User: The target is a Rieske domain-containing protein from Alphaproteobacteria.

Target sequence: MNTDAASYIPLLPLADMPDGSVLAVEAAGRSIMLCHFEGRIHALDNMCSHAQEPLACGRMRLGWIACPAHGARFDLETGEALTGPASDPIATYAVRVVDGMIEVAI

Starting nanobody, numbered sequentially along the chain: EVQLVESGGGLVKPGGSLRLSCAASGFTISDYAMAWFRQAPGKEREFVSAISKGGTISYADSVKGRFTISRDNAKNSLYLQMNSLRAEDTAVYYCAAFRITEGGTVSTYWGQGTLVTVSS

Structure prediction before any mutation:
């Protein structure tokens, strides 16, 4: 999701989010999951589309995040449900790193 | 009751210096990532400088070599030393804090800003 005038919200320094880590962020009234995977930052809804459980406590591997409730896997780049029991995608958000600061557009 | 209160802004001639302060209350700044942002009239808020929770310092390219971020944990305060000021540095400067909780949740806190005007 983009906003007019590229209204990016700063979230935290990249140096505080090592590769392989997953964090939950409150931004613009939404819970956003940040994932640092293979040198890239991904931003997705922090809610499994099946179980209404936060995803940030889930297991991240191989370009997906697994919901801790029932193991539904979501693609980090697209938000698509890769396995059941989820079938609906989760939203993704534009994310950038500028001068070492992670920012997201909501 | 987290509060960040900026001070030290004012009018300064090009080439001059100012030191901004950000007094924090309601939390211990050494446990947080701390940053300065600025917003000129009619422009988006832009990053100036940060100290990460782990102590890594970064600067926007436009201020490198001229600005220095620091913190004083005993005074629970963040500072921005601004040297060689230019007209394009005119903006409201904001202090920000980024908290990562034990549960991996990030919260952001902002001050109300202090105005820096660089003009002849």
């Amino acid at each position: 999701m983009n906003t007019d005038a590229a209204s990016y919200i700063p979230l935290l320094p990249l140096a505080d989010m090592p590769d392989g880590s997953v964090l939950a962020v409150e931004a613009a009234g939404r819970s956003i999951m940040l994932c640092h995977f293979e040198g890239r930052i991904h931003a997705l809804d922090n809610m499994c589309s099946h179980a209404q459980e936060p995803l940030a406590c889930g297991r991240m591997r191989l370009g997906w995040i697994a919901c801790p409730a029932h193991g539904a896997r979501f693609d980090l780049e697209t938000g698509e449900a890769l396995t059941g029991p989820a079938s609906d995608p989760i939203a993704t958000y534009a994310v950038r790193v500028v001068d070492g600061m992670i920012e997201v557009a909501i | 009751e987290v509060q960040l209160v900026e001070s030290g802004g004012g009018l300064v001639k090009p080439g001059g210096s100012l030191r901004l302060s950000c007094a924090a209350s309601g939390f211990t700044i050494s446990d947080y990532a701390m940053a300065w942002f600025r917003q000129a009239p009619g422009k988006e808020r832009e990053f100036v400088s940060a100290i990460s929770k782990g102590g890594t310092i970064s600067y926007a390219d436009s201020v490198k070599g001229r600005f220095t971020i620091s913190r004083d944990n005993a005074k629970n305060s963040l500072y921005l030393q601004m040297n060689s000021l230019r007209a394009e540095d005119t903006a409201v400067y904001y202090c920000a804090a980024f908290r990562i909780t034990e549960g991996g949740t990030v919260s952001t806190y902002w001050g109300q800003g202090t105005l820096v005007t660089v003009s002849s």

Reply: All structures and binding effects discussed here are predictions, not measurements.

User: What does A33L do in the binder's CDR1?

Reply: A33 rests against target P13. With leucine, the design scores far below the start and cannot be placed on the target with confidence. There is probably too little room for the larger side chain.

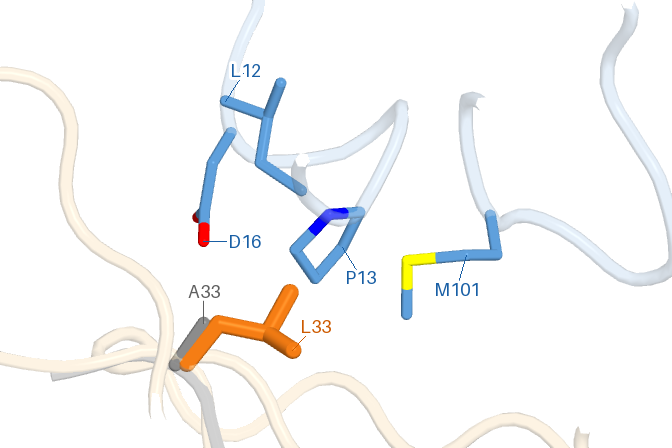
A33L laid onto the earlier pose near target L12, P13, D16 and M101, with the old side chain gray, the new one orange and target residues blue. Dashes in these pictures mark polar contacts in a single prediction; only those that persist from model to model count as bonds in the text.

User: And Y59R, in CDR2?

Reply: Y59 only grazes target D99. Predicted binding is essentially unchanged. Arginine stays just as peripheral, apparently too distant to exploit the negative charge, while binder S52 loses contact with target P13.

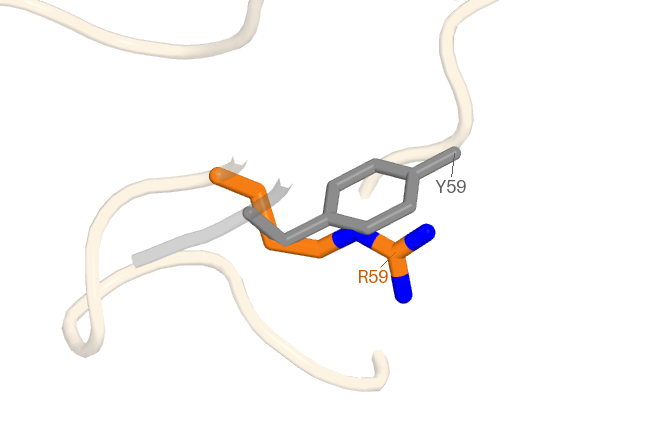
Y59R, with no target residue near enough to draw.

User: What about F98N in CDR3?

Reply: F98 lies against target L11, L12 and M101. The predicted effect is strongly negative, and no reliable pose emerges. A small polar amide is probably a poor replacement for a ring covering hydrophobic side chains.

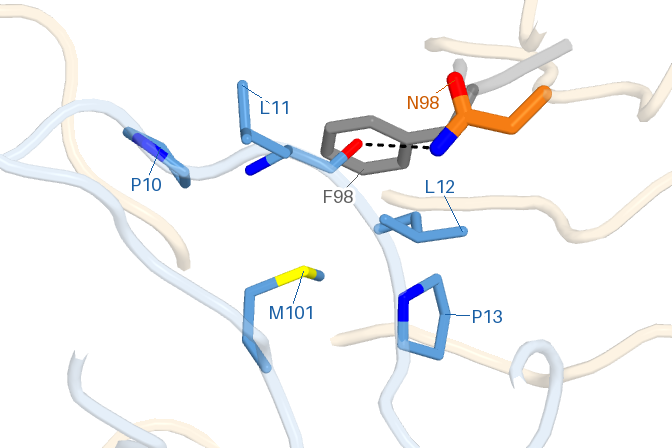
F98N beside target P10, L11, L12, P13 and M101.

User: How does I100R fare?

Reply: Binder I100 contacts target L12 and L23. The design comes out about level with the start, which remains the current lead. Arginine only brushes L23. Binder G104 loses its backbone bond to target A24 and V106 loses some packing, but T105 settles against target A24, V25 and E26, which may compensate.

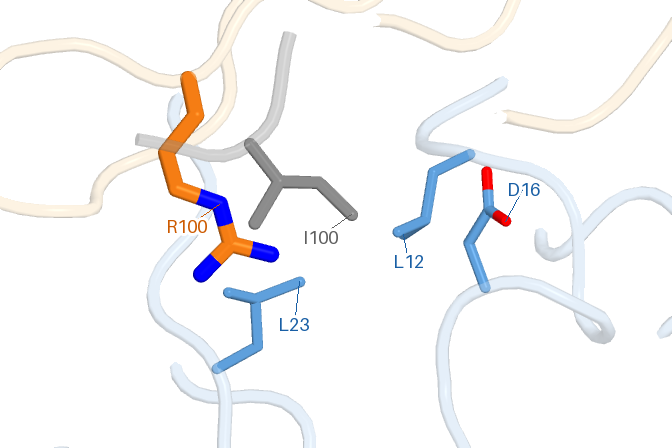
I100R with target L12, D16 and L23.

User: What happens with V106Y?

Reply: V106, in CDR3, sits among target L12, L23 and V25, and its backbone hydrogen-bonds to that of A24. The mutant is predicted to bind far more weakly. Its placement is uncertain, suggesting that the ring does not fit where the backbones meet.

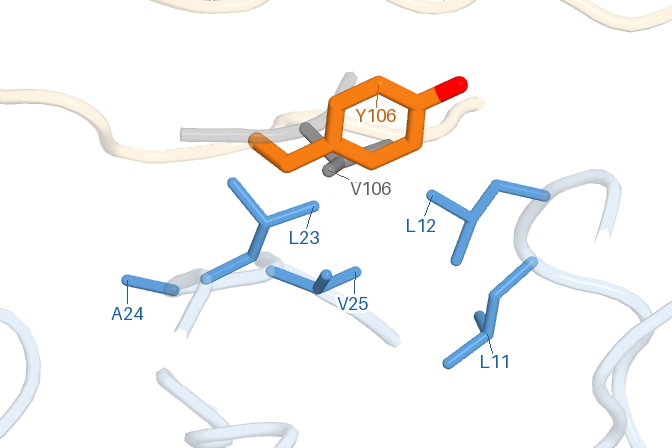
V106Y among target L11, L12, L23, A24 and V25.

User: Back at position 59, what about Y59F?

Reply: Y59 has just its marginal contact with target D99, and the prediction hardly moves. Phenylalanine skims D99 in the same way, so the hydroxyl seems dispensable. The current lead keeps tyrosine.

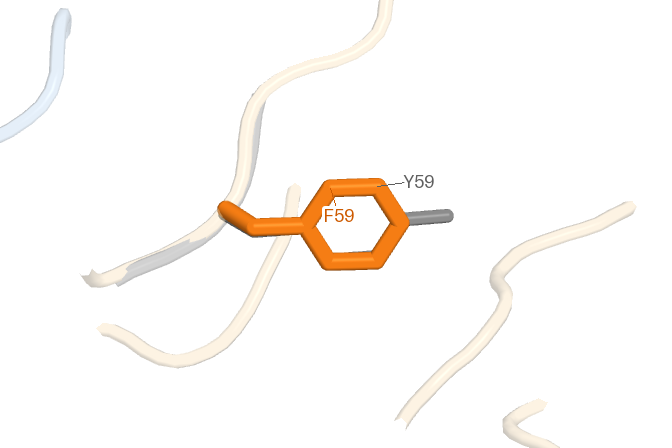
Y59F, with no target residue within drawing range.

User: And A33V/F98Y together?

Reply: A33 meets target P13, while F98 covers L11, L12 and M101. The pair comes out far behind in the prediction, without a dependable pose. Added bulk or a buried hydroxyl could be responsible, but the two mutations cannot be separated.

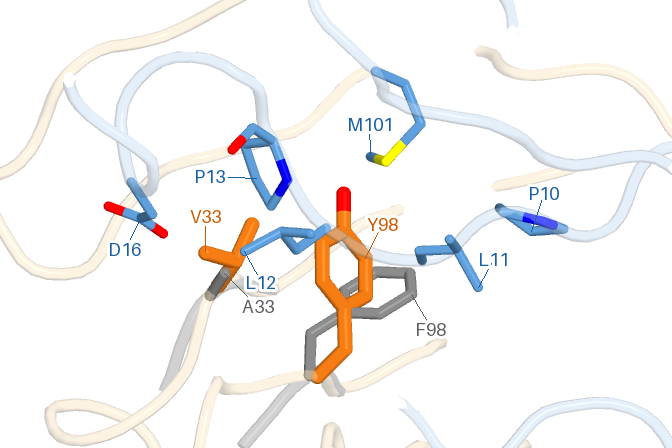
A33V/F98Y laid onto the earlier pose, near target P10 to P13, D16 and M101.

User: What does T105L do?

Reply: T105, in CDR3, lightly touches target A24. Leucine scores below the current lead, and the binding geometry becomes uncertain. So faint a contact does not explain the loss, though threonine may help keep the backbone extended.

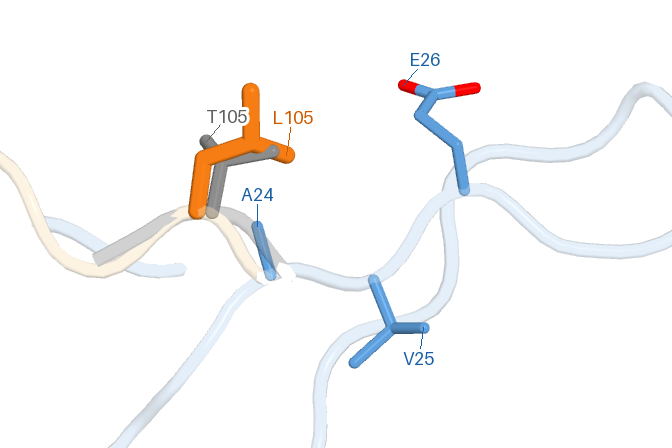
T105L beside target A24, V25 and E26.

User: How about S58N/G104E?

Reply: Binder S58, in CDR2, hydrogen-bonds to the backbone of target D99, and G104 pairs its backbone with target A24. The predicted effect is positive, making this the current lead. N58 trades the hydrogen bond for packing against target D99 and G100, while E104 keeps the A24 bond.

Along CDR3, G103 gains a backbone bond to target V22, and E102 and T105 meet target S21 and A24, respectively. Binder S52 lets go of target P13, and F98 of target L11 and M101. The longer backbone pairing plausibly outweighs those losses, but neither mutation can be credited alone.

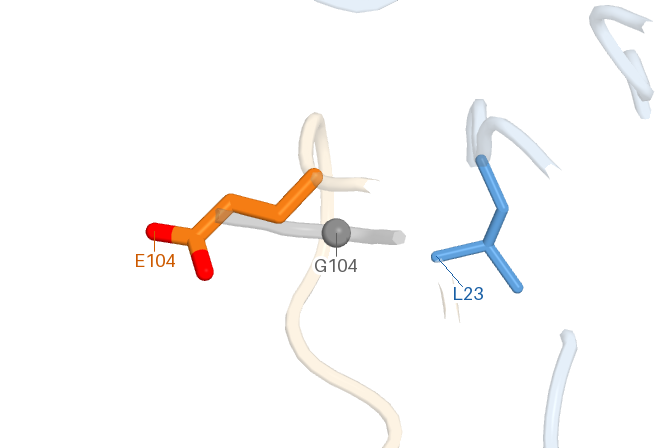
G104E beside target L23.

User: On that background, what does V106I do?

Reply: V106 now contacts target L23 and V25 and still bonds to A24. Isoleucine scores far below the current lead and yields no trustworthy pose. Taken with tyrosine, this suggests a site too snug for even one more carbon.

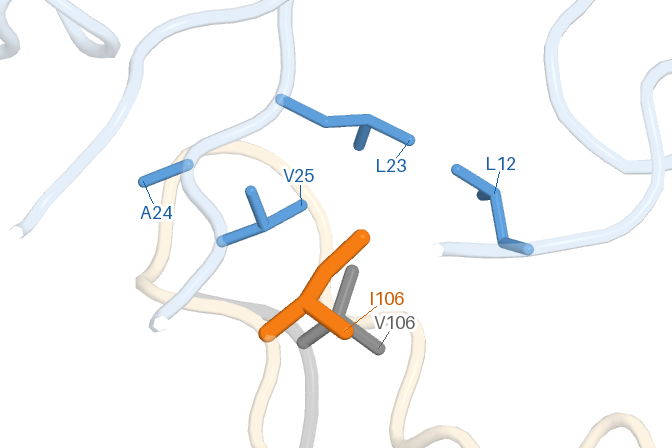
V106I with target L12, L23, A24 and V25.

User: And K53H in CDR2?

Reply: K53 hydrogen-bonds through its backbone to target D16. Histidine is predicted to bind much more weakly. That bond survives and a few contacts appear elsewhere, but binder I100, E102 and G103 lose their contacts with target D16, S21 and V22, respectively. Giving up a positive charge near D16 may contribute.

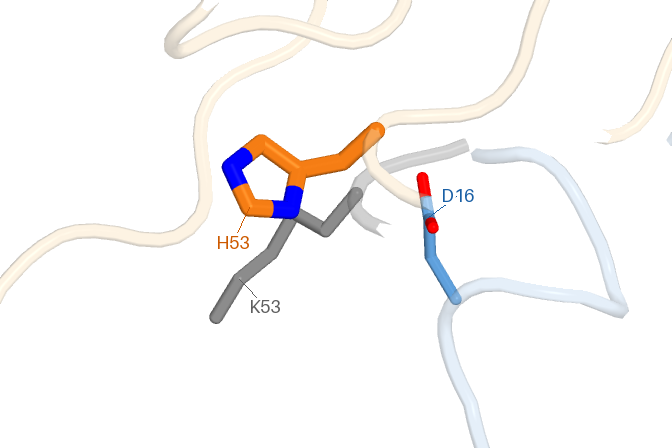
K53H next to target D16.

User: What is the effect of G103S?

Reply: G103 pairs with the backbone of target V22. Serine comes out far behind in the prediction. It makes no stable contact, and its neighbours E102 and T105 leave target S21 and A24, despite new packing around target P10, L11 and P13. The pairing may need a backbone shape that glycine adopts more easily.

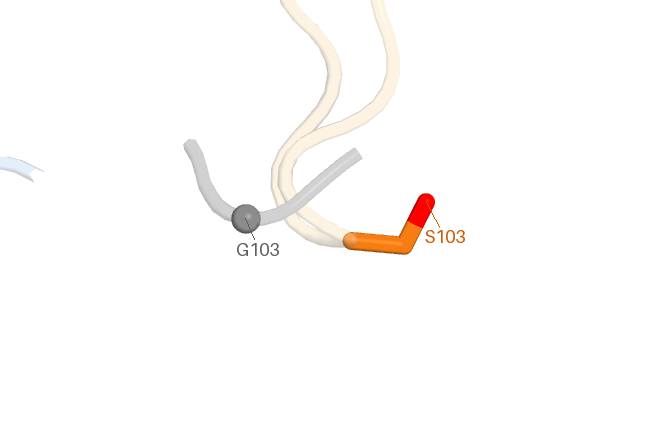
G103S, with the old binder laid onto the new pose and no target residue close enough to draw.

User: What about N58E?

Reply: Binder N58 lies against target D99 and G100. The predicted effect is large and negative. Glutamate retains only G100, and CDR3 loses the backbone bonds from G103 and E104 to target V22 and A24. Extra length and repulsion from D99 are both plausible causes.

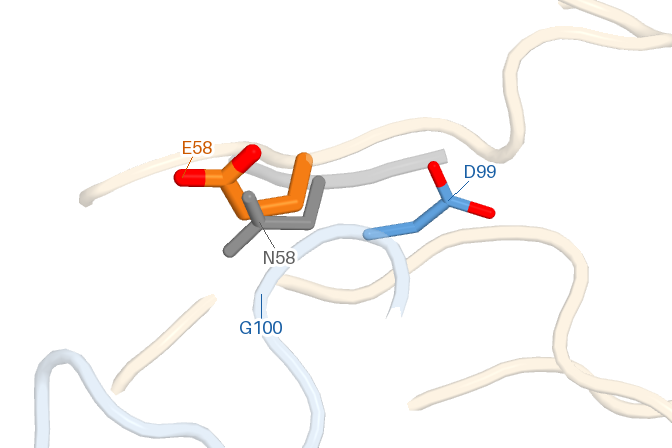
N58E with target D99 and G100.

User: How does K53R compare?

Reply: K53 holds target D16 only through its backbone bond. Arginine is predicted to bind more tightly and joins the current lead. It keeps that bond, packs against D16, hydrogen-bonds to its backbone and forms a salt bridge with its carboxylate. The long, charged side chain with several hydrogen-bond donors probably reaches what lysine and histidine cannot.

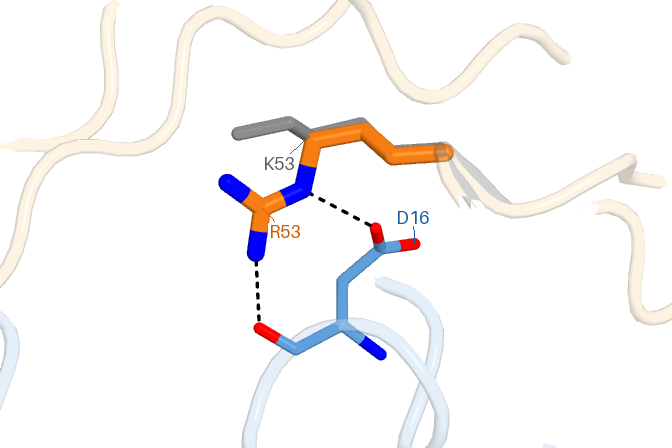
K53R next to target D16.

User: And T108I, in CDR3?

Reply: T108 has no consistent contact with the target. The design comes out ahead in the prediction and becomes the current lead. Isoleucine just reaches target L11, and binder F98 gains packing on target L12. The benefit may be indirect, through support for that hydrophobic cluster.

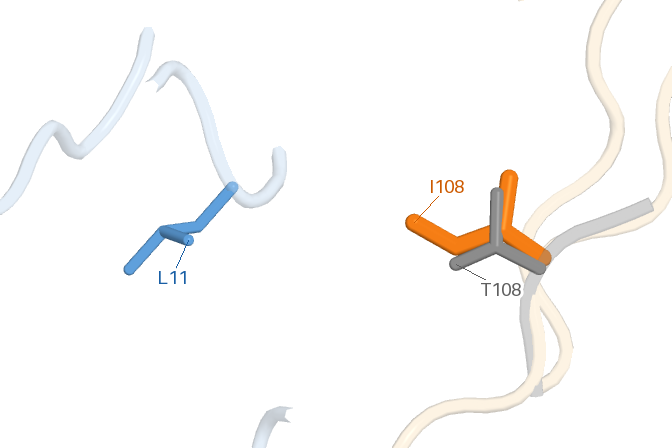
T108I near target L11.

User: What does E102D change?

Reply: E102 lies along target S21 and V22 and hydrogen-bonds to the V22 backbone. Aspartate scores below the current lead. It only skims target S21, V22 and L23, and binder F47 loses contact with target D99. With charge unchanged, shorter reach is the likely cause.

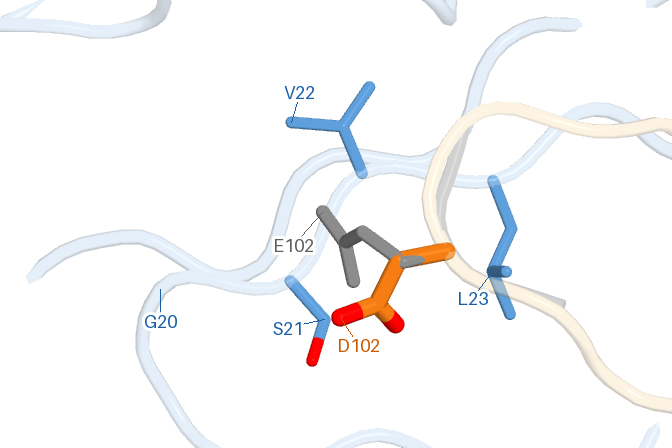
E102D beside target G20, S21, V22 and L23.

User: What about N58Q/E102I?

Reply: Binder N58 contacts target D99 and G100, while E102 engages target S21 and V22. This design is predicted to bind far more weakly. Glutamine keeps only G100, as glutamate does there, and isoleucine keeps only S21, without the V22 hydrogen bond. Either mutation, or both, could account for the drop.

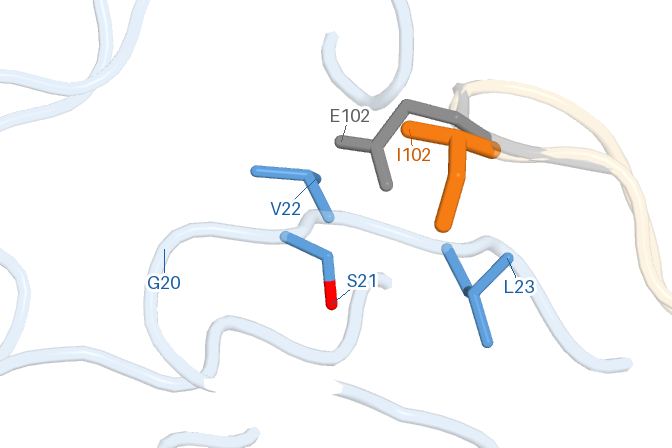
E102I with target G20, S21, V22 and L23.

User: How does E104R fare?

Reply: E104 pairs its backbone with target A24. Arginine scores far below the current lead, even though it keeps that bond, packs on target L23 and hydrogen-bonds to the backbones of target A56 and G58. Binder N58, I100 and E102 lose contact with target G100, D16 and S21, respectively, so the new interactions may pull the nanobody out of position.

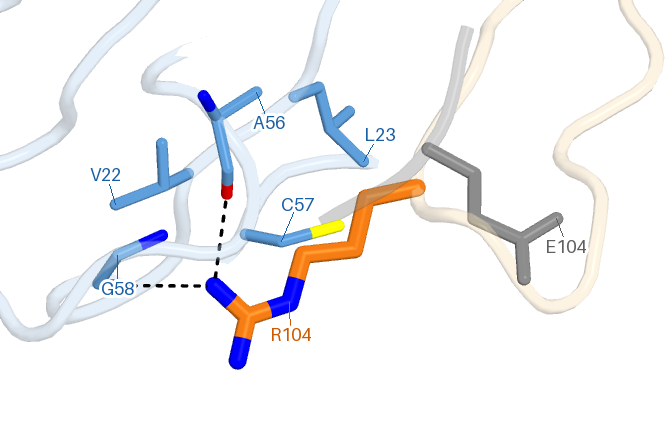
E104R among target V22, L23, A56, C57 and G58.

User: And R53G/T105I?

Reply: R53 grips target D16 through packing, hydrogen bonds and a salt bridge, and T105 rests on target A24. The predicted effect is strongly negative, with no reliable placement. Losing the arginine is a likely cause, though T105I may contribute too.

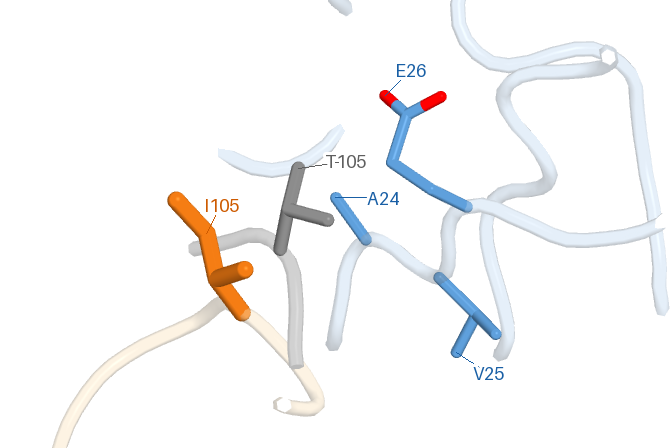
T105I beside target A24, V25 and E26.

User: Which design is best overall?

Reply: It is K53R/S58N/G104E/T108I, which has a confidently modelled interface and is predicted to bind far more tightly than the start.

Its sequence is: EVQLVESGGGLVKPGGSLRLSCAASGFTISDYAMAWFRQAPGKEREFVSAISRGGTINYADSVKGRFTISRDNAKNSLYLQMNSLRAEDTAVYYCAAFRITEGETVSIYWGQGTLVTVSS

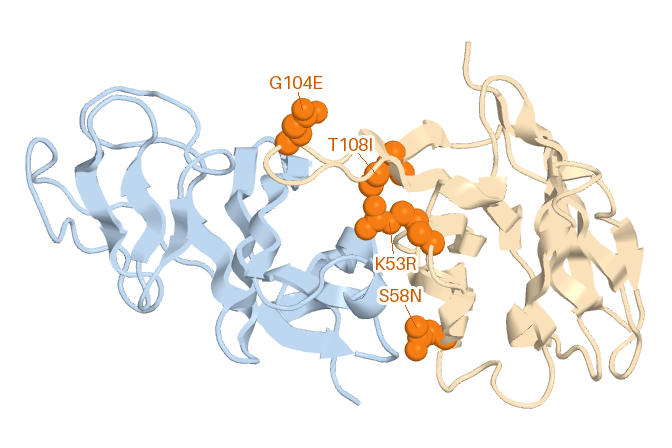
The whole final complex, with the target pale blue, the binder pale orange and side chains that differ from the start as orange spheres.

User: What does this target want from a binder?

Reply: The predictions favor a CDR3 running along the target strand from S21 to V25, with binder G103, E104 and V106 bonding to the backbones of target V22 and A24. That stretch does best with glutamate's reach at 102, glycine at 103, glutamate over arginine at 104, threonine at 105 and valine at 106.

The target's hydrophobic surface around P10, L12, P13, L23 and M101 is covered by a small binder A33, aromatic F37, F47 and F98, and I100, with I108 helpful at the edge. In CDR2, the predictions prefer arginine at 53 facing target D16, and asparagine over glutamate at 58 beside target D99. Binder positions 59 and 100 tolerate the mutations tried.

The predictions argue against bulk at binder 33 or 106, a small polar residue at 98, and mutations that loosen the CDR3 strand's hold on the target, even when they add contacts elsewhere.